Student: How does a binder grip a site where acidic side chains sit right beside greasy ones? That is the problem posed by the stress response translation initiation inhibitor YciH from Candidatus Thermoplasmatota.

The target sequence is: MFIKIYVDVRRYGKKVTIIDGFDPKLVDLEEIAKMLKKKVAAGGTVKNGRIEIQGDHREKIAKILEDMGYTVEVL

The starting nanobody is: EVQLVESGGGQVETGGSLRLSCQASGSNARIYGLAWFRQRPGKEREFVATINVIKDTTTYGSSVKGRFTISRDNAKSTVYLQMNSLKPEDTAVYYCYAVSDRGESWGQGTQVTVSS

The two are predicted to dock like this:
């Protein structure tokens, strides 16, 4: 499983960290999102098979997922 | 790393049933997803079934839907695949798969052979 992390800039310049690559058929995305929101102390949601975390947390989330054993690419 | 051990494979006649088991061992890992895959002779590994570990909702591959049932036993840390109405086309190595806070893990597989 290959995870990609990037930032999407929304209205008013607001940044959202996108985590893509977890297959929603195989993985409970809401549970992963819950864990990530707790670890970075930010809001977030699951949308279109991707996890969205408010703010720019690419570096921290990449480290969290890499420490769990996933292969991660920060874009 | 979660260790997954499959069991329950074997040889069965067309129309028969088998129950596969997969036990997670040696880990207190938090599981985010559980599934069964299979690899038929000369084919790529393919999705069979998954169960949502929180909601207990299930999803099946089209070729097995209505015949196979995935379930789990939280007390035994075990996931099952009940295979009914077996066909020769179900002959494959069946793999247990988990996604956890220790990455993704695969079992070593168990052979299922369905004879005519």

Tutor: It has to cover hydrophobic surface without stranding charges away from water. Every structure and outcome here reflects a computed view of the interface, not a measurement. Numbering runs sequentially along each chain, with no antibody scheme.

Student: First comes binder tyrosine 32 to glutamate, in CDR1. The tyrosine lies against target Glu31 and Ile32, and its backbone hydrogen-bonds to that of Asp28. What is the expected effect?

Tutor: It is expected to diminish binding greatly, so the starting design remains the incumbent, our best so far. No reliable pose emerges, probably because a packing ring gives way to a negative charge beside target acids.

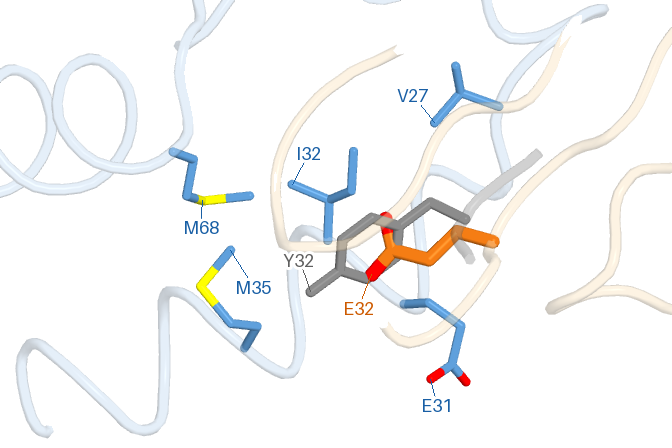
Tyrosine 32 to glutamate, laid onto the earlier pose, with the old side chain gray, the new orange, and target Val27, Glu31 and Ile32 among the blue residues. Dashes in these pictures mark polar contacts in a single prediction; the text goes by what most predictions agree on, which may be fewer bonds.

Student: Would tyrosine 32 to phenylalanine, valine 99 to isoleucine and serine 100 to asparagine together improve on the incumbent? In CDR3, Val99 touches target Val27 and Tyr70, and Ser100 makes a backbone hydrogen bond to Tyr70.

Tutor: No, a large predicted setback. The binder cannot be placed with confidence, and the blame cannot be divided among the mutations.

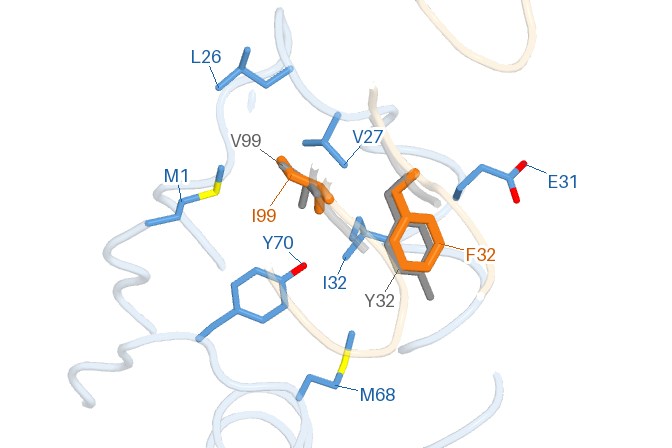
Tyrosine 32 to phenylalanine and valine 99 to isoleucine, near target Val27, Ile32 and Tyr70.

Student: In CDR2, Thr50 rests against target Lys25. Is weaker binding expected from threonine 50 to lysine?

Tutor: Yes, much weaker binding is predicted, with no dependable pose. A longer, positive side chain may crowd or repel that target lysine.

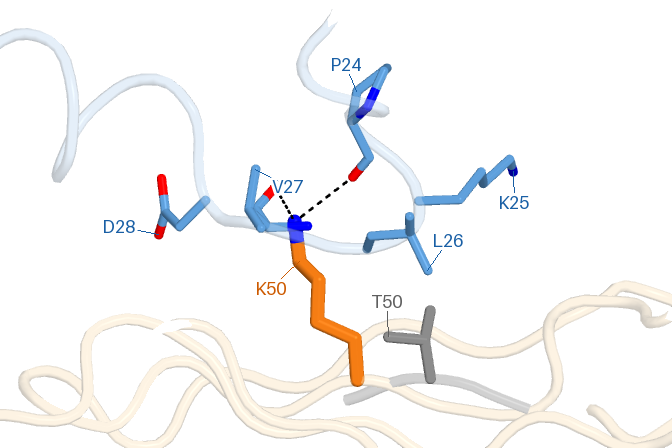
Threonine 50 to lysine, near target Lys25 and Leu26.

Student: What is your verdict on valine 99 to isoleucine alone, beside target Val27 and Tyr70?

Tutor: A predicted help, and the new incumbent. Isoleucine keeps those contacts and reaches target Met1 and Leu26, so its extra carbon plausibly fills hydrophobic space. Binder Gly103 also gains a backbone hydrogen bond to target Tyr70.

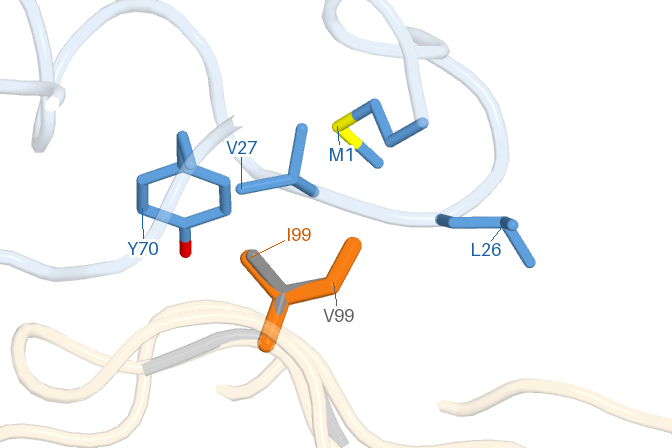
Valine 99 to isoleucine, among target Met1, Leu26, Val27 and Tyr70.

Student: Binder Tyr32 now touches target Val27 as well as Glu31 and Ile32. What should tyrosine 32 to arginine do?

Tutor: It is expected to weaken binding sharply, leaving no credible pose. Since both charges fare badly here, the ring's fit seems more important than complementing the nearby acids.

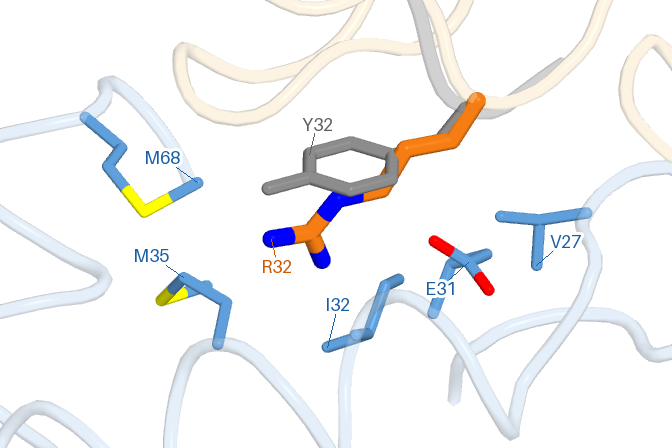
Tyrosine 32 to arginine, laid onto the earlier pose near target Val27, Glu31 and Ile32.

Student: Next are arginine 30 to lysine, threonine 59 to glutamine and glycine 103 to threonine. Binder Arg30 forms a salt bridge with target Glu31, Thr59 touches target Lys25, and Gly103's backbone bonds to target Met68 and Tyr70. Is this variant an improvement?

Tutor: No, a major setback is predicted, without a trustworthy pose. A branched residue replacing glycine could strain CDR3, but either other mutation could be responsible.

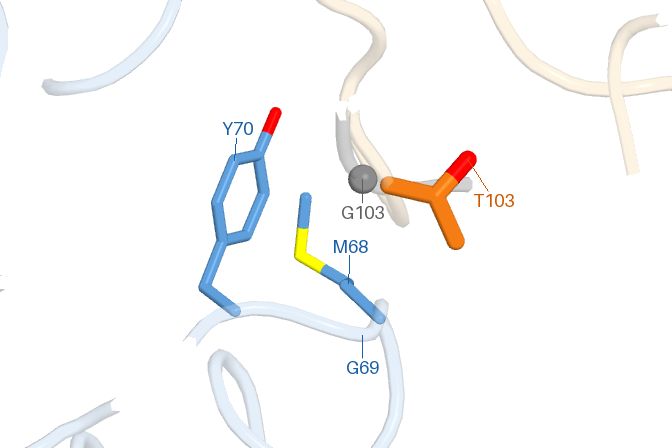
Glycine 103 to threonine, laid onto the earlier pose beside target Met68, Gly69 and Tyr70.

Student: In CDR3, Glu104 lies against target Met1 and hydrogen-bonds to its backbone. Is weaker binding predicted for glutamate 104 to alanine?

Tutor: Yes, it is predicted to be far weaker. Alanine loses Met1 and only grazes target Tyr70. Binder Tyr97 gains contact with target Leu26, apparently too little to replace that anchor.

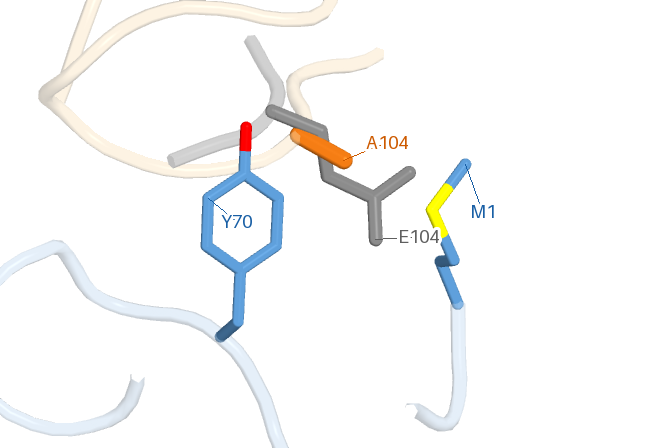
Glutamate 104 to alanine, with target Met1 and Tyr70.

Student: Is tyrosine 32 to histidine a help or a hindrance, where the ring meets target Val27, Glu31 and Ile32?

Tutor: A severe predicted hindrance, with no settled pose. Histidine is smaller and more polar, which suggests that aromaticity alone is insufficient.

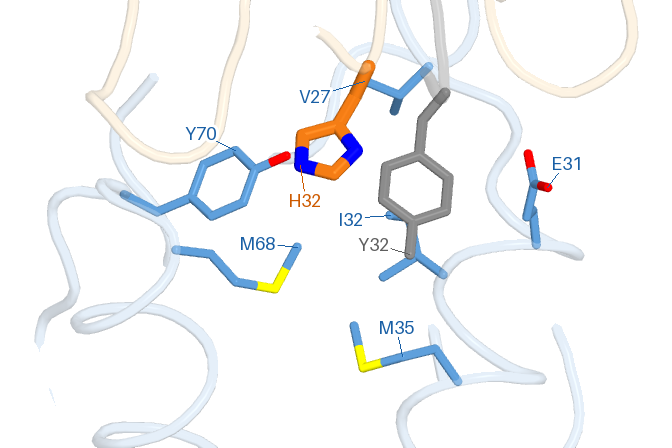
Tyrosine 32 to histidine, near target Val27, Glu31 and Ile32.

Student: What is expected from isoleucine 54 to arginine, isoleucine 99 to valine and arginine 102 to tyrosine? Ile54, in CDR2, touches target Asp28 and Glu31. Ile99 sits in the target's hydrophobic patch, and binder Arg102 skims target Met68.

Tutor: Enhanced binding is expected, and all three carry forward. Arg54 forms salt bridges with target Asp28 and Glu31, Val99 gives up target Met1 and Leu26, and Tyr102 still only skims Met68, which binder Asp101 now contacts. Charge pairing is the likeliest benefit, though this variant does not isolate it.

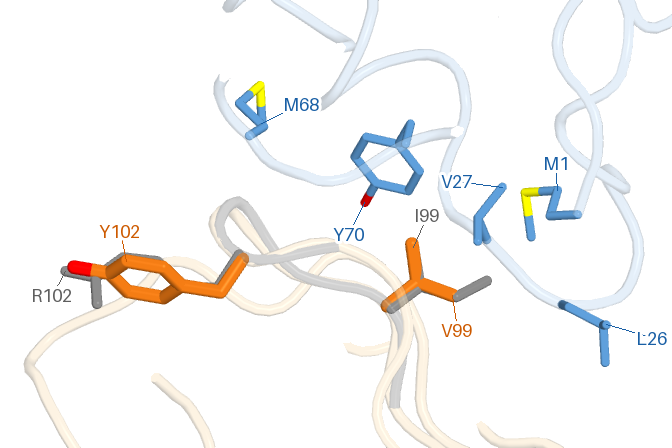
Isoleucine 99 to valine and arginine 102 to tyrosine, near target Val27, Met68 and Tyr70.

Student: Would leucine 34 to isoleucine with tyrosine 97 to phenylalanine improve on that? Both binder residues brush target Leu26, and the tyrosine also brushes Met1.

Tutor: Yes, a predicted improvement, and the new incumbent. Both still hardly reach Leu26, but binder Val99 gains target Met1. Subtle repacking may contribute, as their direct contacts explain little.

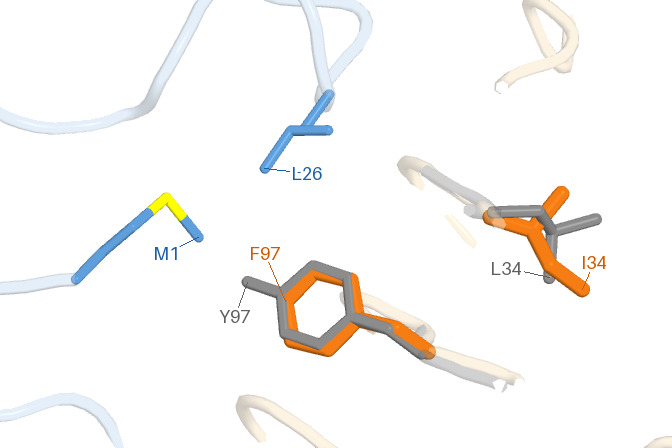
Leucine 34 to isoleucine and tyrosine 97 to phenylalanine, with target Met1 and Leu26.

Student: Binder Gly33 lies just within reach of target Leu26 and Val27. Is the glycine 33 to glutamate variant expected to bind less well?

Tutor: Yes, much weaker binding is expected, and no convincing pose appears. There may be no room for glutamate, particularly with target Asp28 nearby.

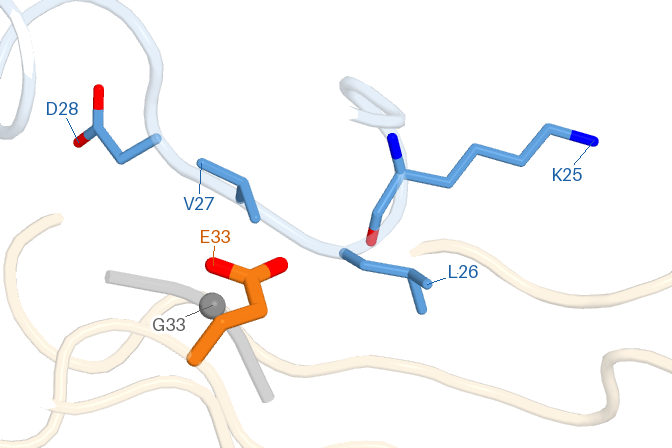
Glycine 33 to glutamate, near target Leu26, Val27 and Asp28.

Student: What is your verdict on threonine 50 to aspartate, arginine 54 to lysine and glutamate 104 to isoleucine? On the target, the threonine touches Lys25, the arginine bridges Asp28 and Glu31 while touching Glu30, and the glutamate holds Met1.

Tutor: A large predicted hindrance, with the pose unresolved. Losing binder Glu104 could suffice, judging from the alanine variant, but the others may contribute.

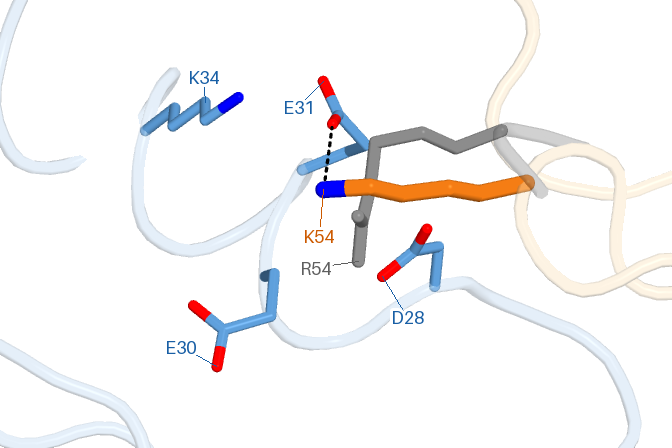
Arginine 54 to lysine, near target Asp28, Glu30 and Glu31.

Student: What effect should serine 100 to leucine have, given the serine's backbone bond to target Tyr70?

Tutor: Binding is expected to fall steeply. That bond disappears, leucine merely grazes target Met68, and binder Val99 loses target Met1 and Tyr70. The added bulk probably displaces the loop.

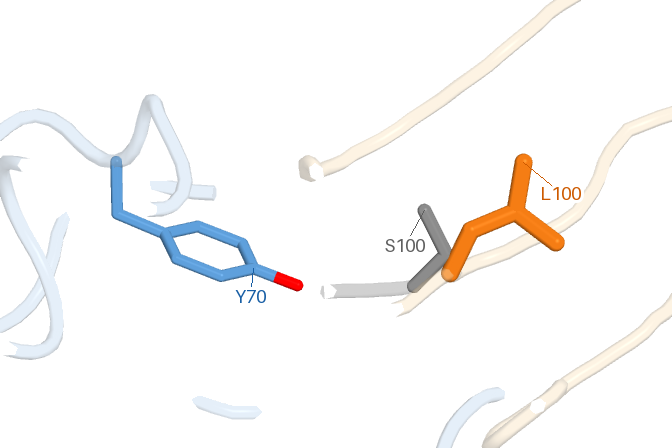
Serine 100 to leucine, beside target Tyr70.

Student: Would tyrosine 32 to tryptophan with arginine 54 to lysine beat the incumbent? The tyrosine lies on target Glu31 and Ile32, and the arginine pairs with Asp28 and Glu31.

Tutor: No, a large setback is predicted. Tryptophan keeps the backbone bond to target Asp28 and touches Ile32, Met35, Met68 and Tyr70. Lysine bridges only to Glu31, and binder Asn52 loses its hydrogen bond to Asp28. Extra hydrophobic contact may not repay a thinner polar network, though neither mutation is isolated.

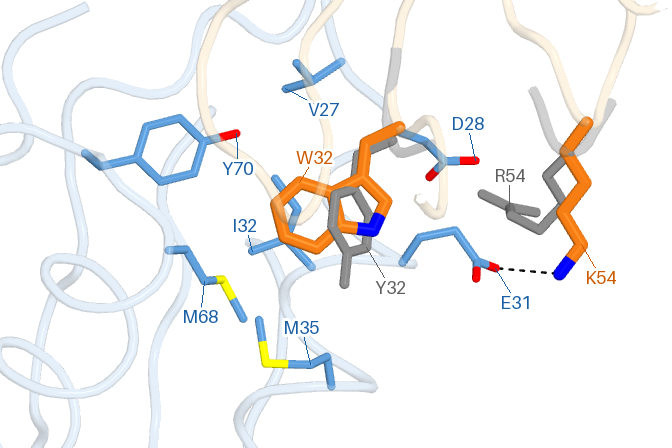
Tyrosine 32 to tryptophan and arginine 54 to lysine, near target Asp28, Glu31, Ile32 and Met35.

Student: Now take arginine 54 to isoleucine, tyrosine 102 to arginine and glutamate 104 to proline. The old residues respectively bridge the target's acids, skim its Met68 and hold its Met1. Would weaker binding be expected?

Tutor: Yes, far weaker binding is predicted. Ile54 touches target Asp28 and Glu31 without salt bridges, Arg102 skims Met68, and Pro104 trades Met1 for target Tyr70. Losing both polar anchors is a plausible cause.

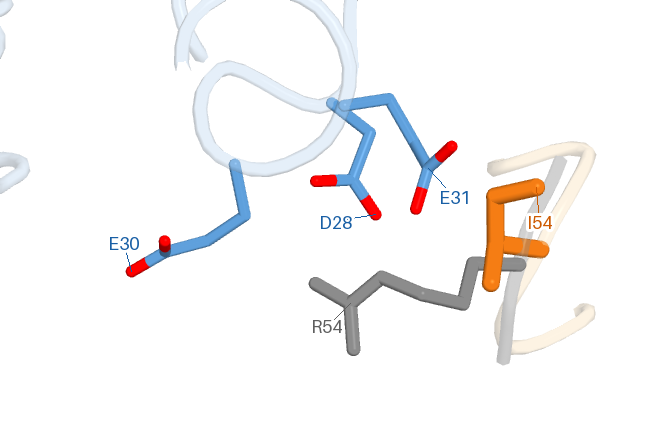
Arginine 54 to isoleucine, with target Asp28, Glu30 and Glu31.

Student: Binder Val99 currently touches target Met1, Val27 and Tyr70. Does valine 99 to isoleucine help or hinder in this background?

Tutor: It is a predicted hindrance. Isoleucine adds target Leu26, but binder Asp101 loses target Met68. With valine already reaching Met1, the extra carbon that helped earlier may have less to offer.

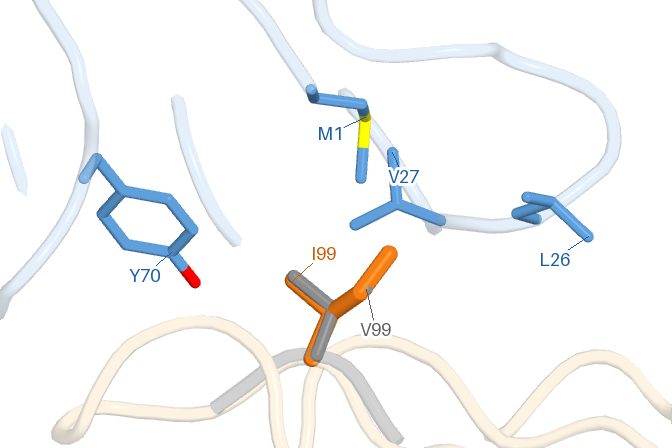
Valine 99 to isoleucine, among target Met1, Leu26, Val27 and Tyr70.

Student: What is expected from isoleucine 34 to valine, at the binder's glancing contact with target Leu26?

Tutor: Diminished binding is expected. The glancing contact remains, but binder Arg54 lies less closely against target Asp28. The smaller side chain may support the neighboring loops less well.

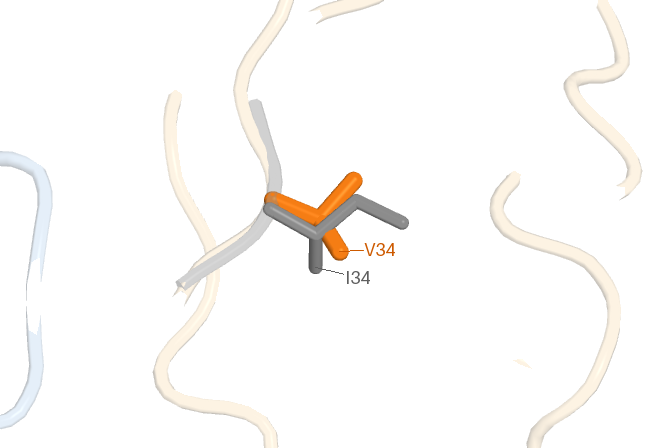
Isoleucine 34 to valine, with no target residue close enough to draw.

Student: Binder Gly103 shares a backbone hydrogen bond with target Met68. Would glycine 103 to alanine improve on the incumbent?

Tutor: Yes, a predicted improvement, and it is kept. Alanine settles against target Gly69 and Tyr70, while binder Asn52 adds contact with target Asp28. This packing seems to outweigh losing the hydrogen bond and binder Asp101's contact with Met68.

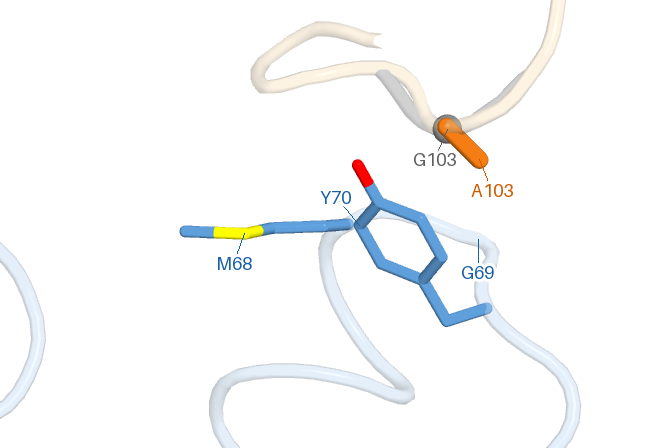
Glycine 103 to alanine, beside target Met68, Gly69 and Tyr70.

Student: Which design comes out best overall?

Tutor: That alanine variant, predicted to bind far better than the start, with a confidently modelled interface. It carries leucine 34 to isoleucine, isoleucine 54 to arginine, tyrosine 97 to phenylalanine, arginine 102 to tyrosine and glycine 103 to alanine.

Its sequence is: EVQLVESGGGQVETGGSLRLSCQASGSNARIYGIAWFRQRPGKEREFVATINVRKDTTTYGSSVKGRFTISRDNAKSTVYLQMNSLKPEDTAVYYCFAVSDYAESWGQGTQVTVSS

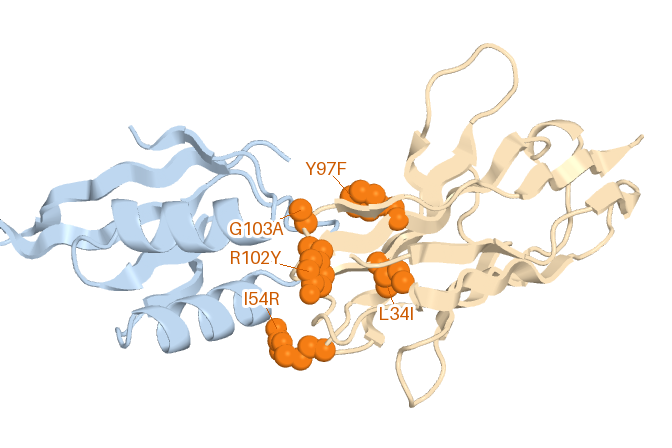
The final complex, with the target pale blue, the binder pale orange and side chains that differ from the start as orange spheres.

Student: So what does this target want from a binder?

Tutor: At the target's acidic Asp28 and Glu31, the predictions favor binder Tyr32 for packing, Asn52 for hydrogen bonding and Arg54 for reaching both charges. Framework Phe37 and Phe47 cover target Leu26. Around target Met1, Val27 and Tyr70, the predictions favor a compact CDR3: hydrophobic Val99, small Ser100 and Ala103, and Glu104 bonding to the target's backbone. Binder Ile34 and Phe97 seem to help indirectly.

They disfavor replacing binder Tyr32 or Glu104, or introducing glutamate at 33, lysine at 50 or leucine at 100. At binder position 99, the preferred size depends on the rest of the design.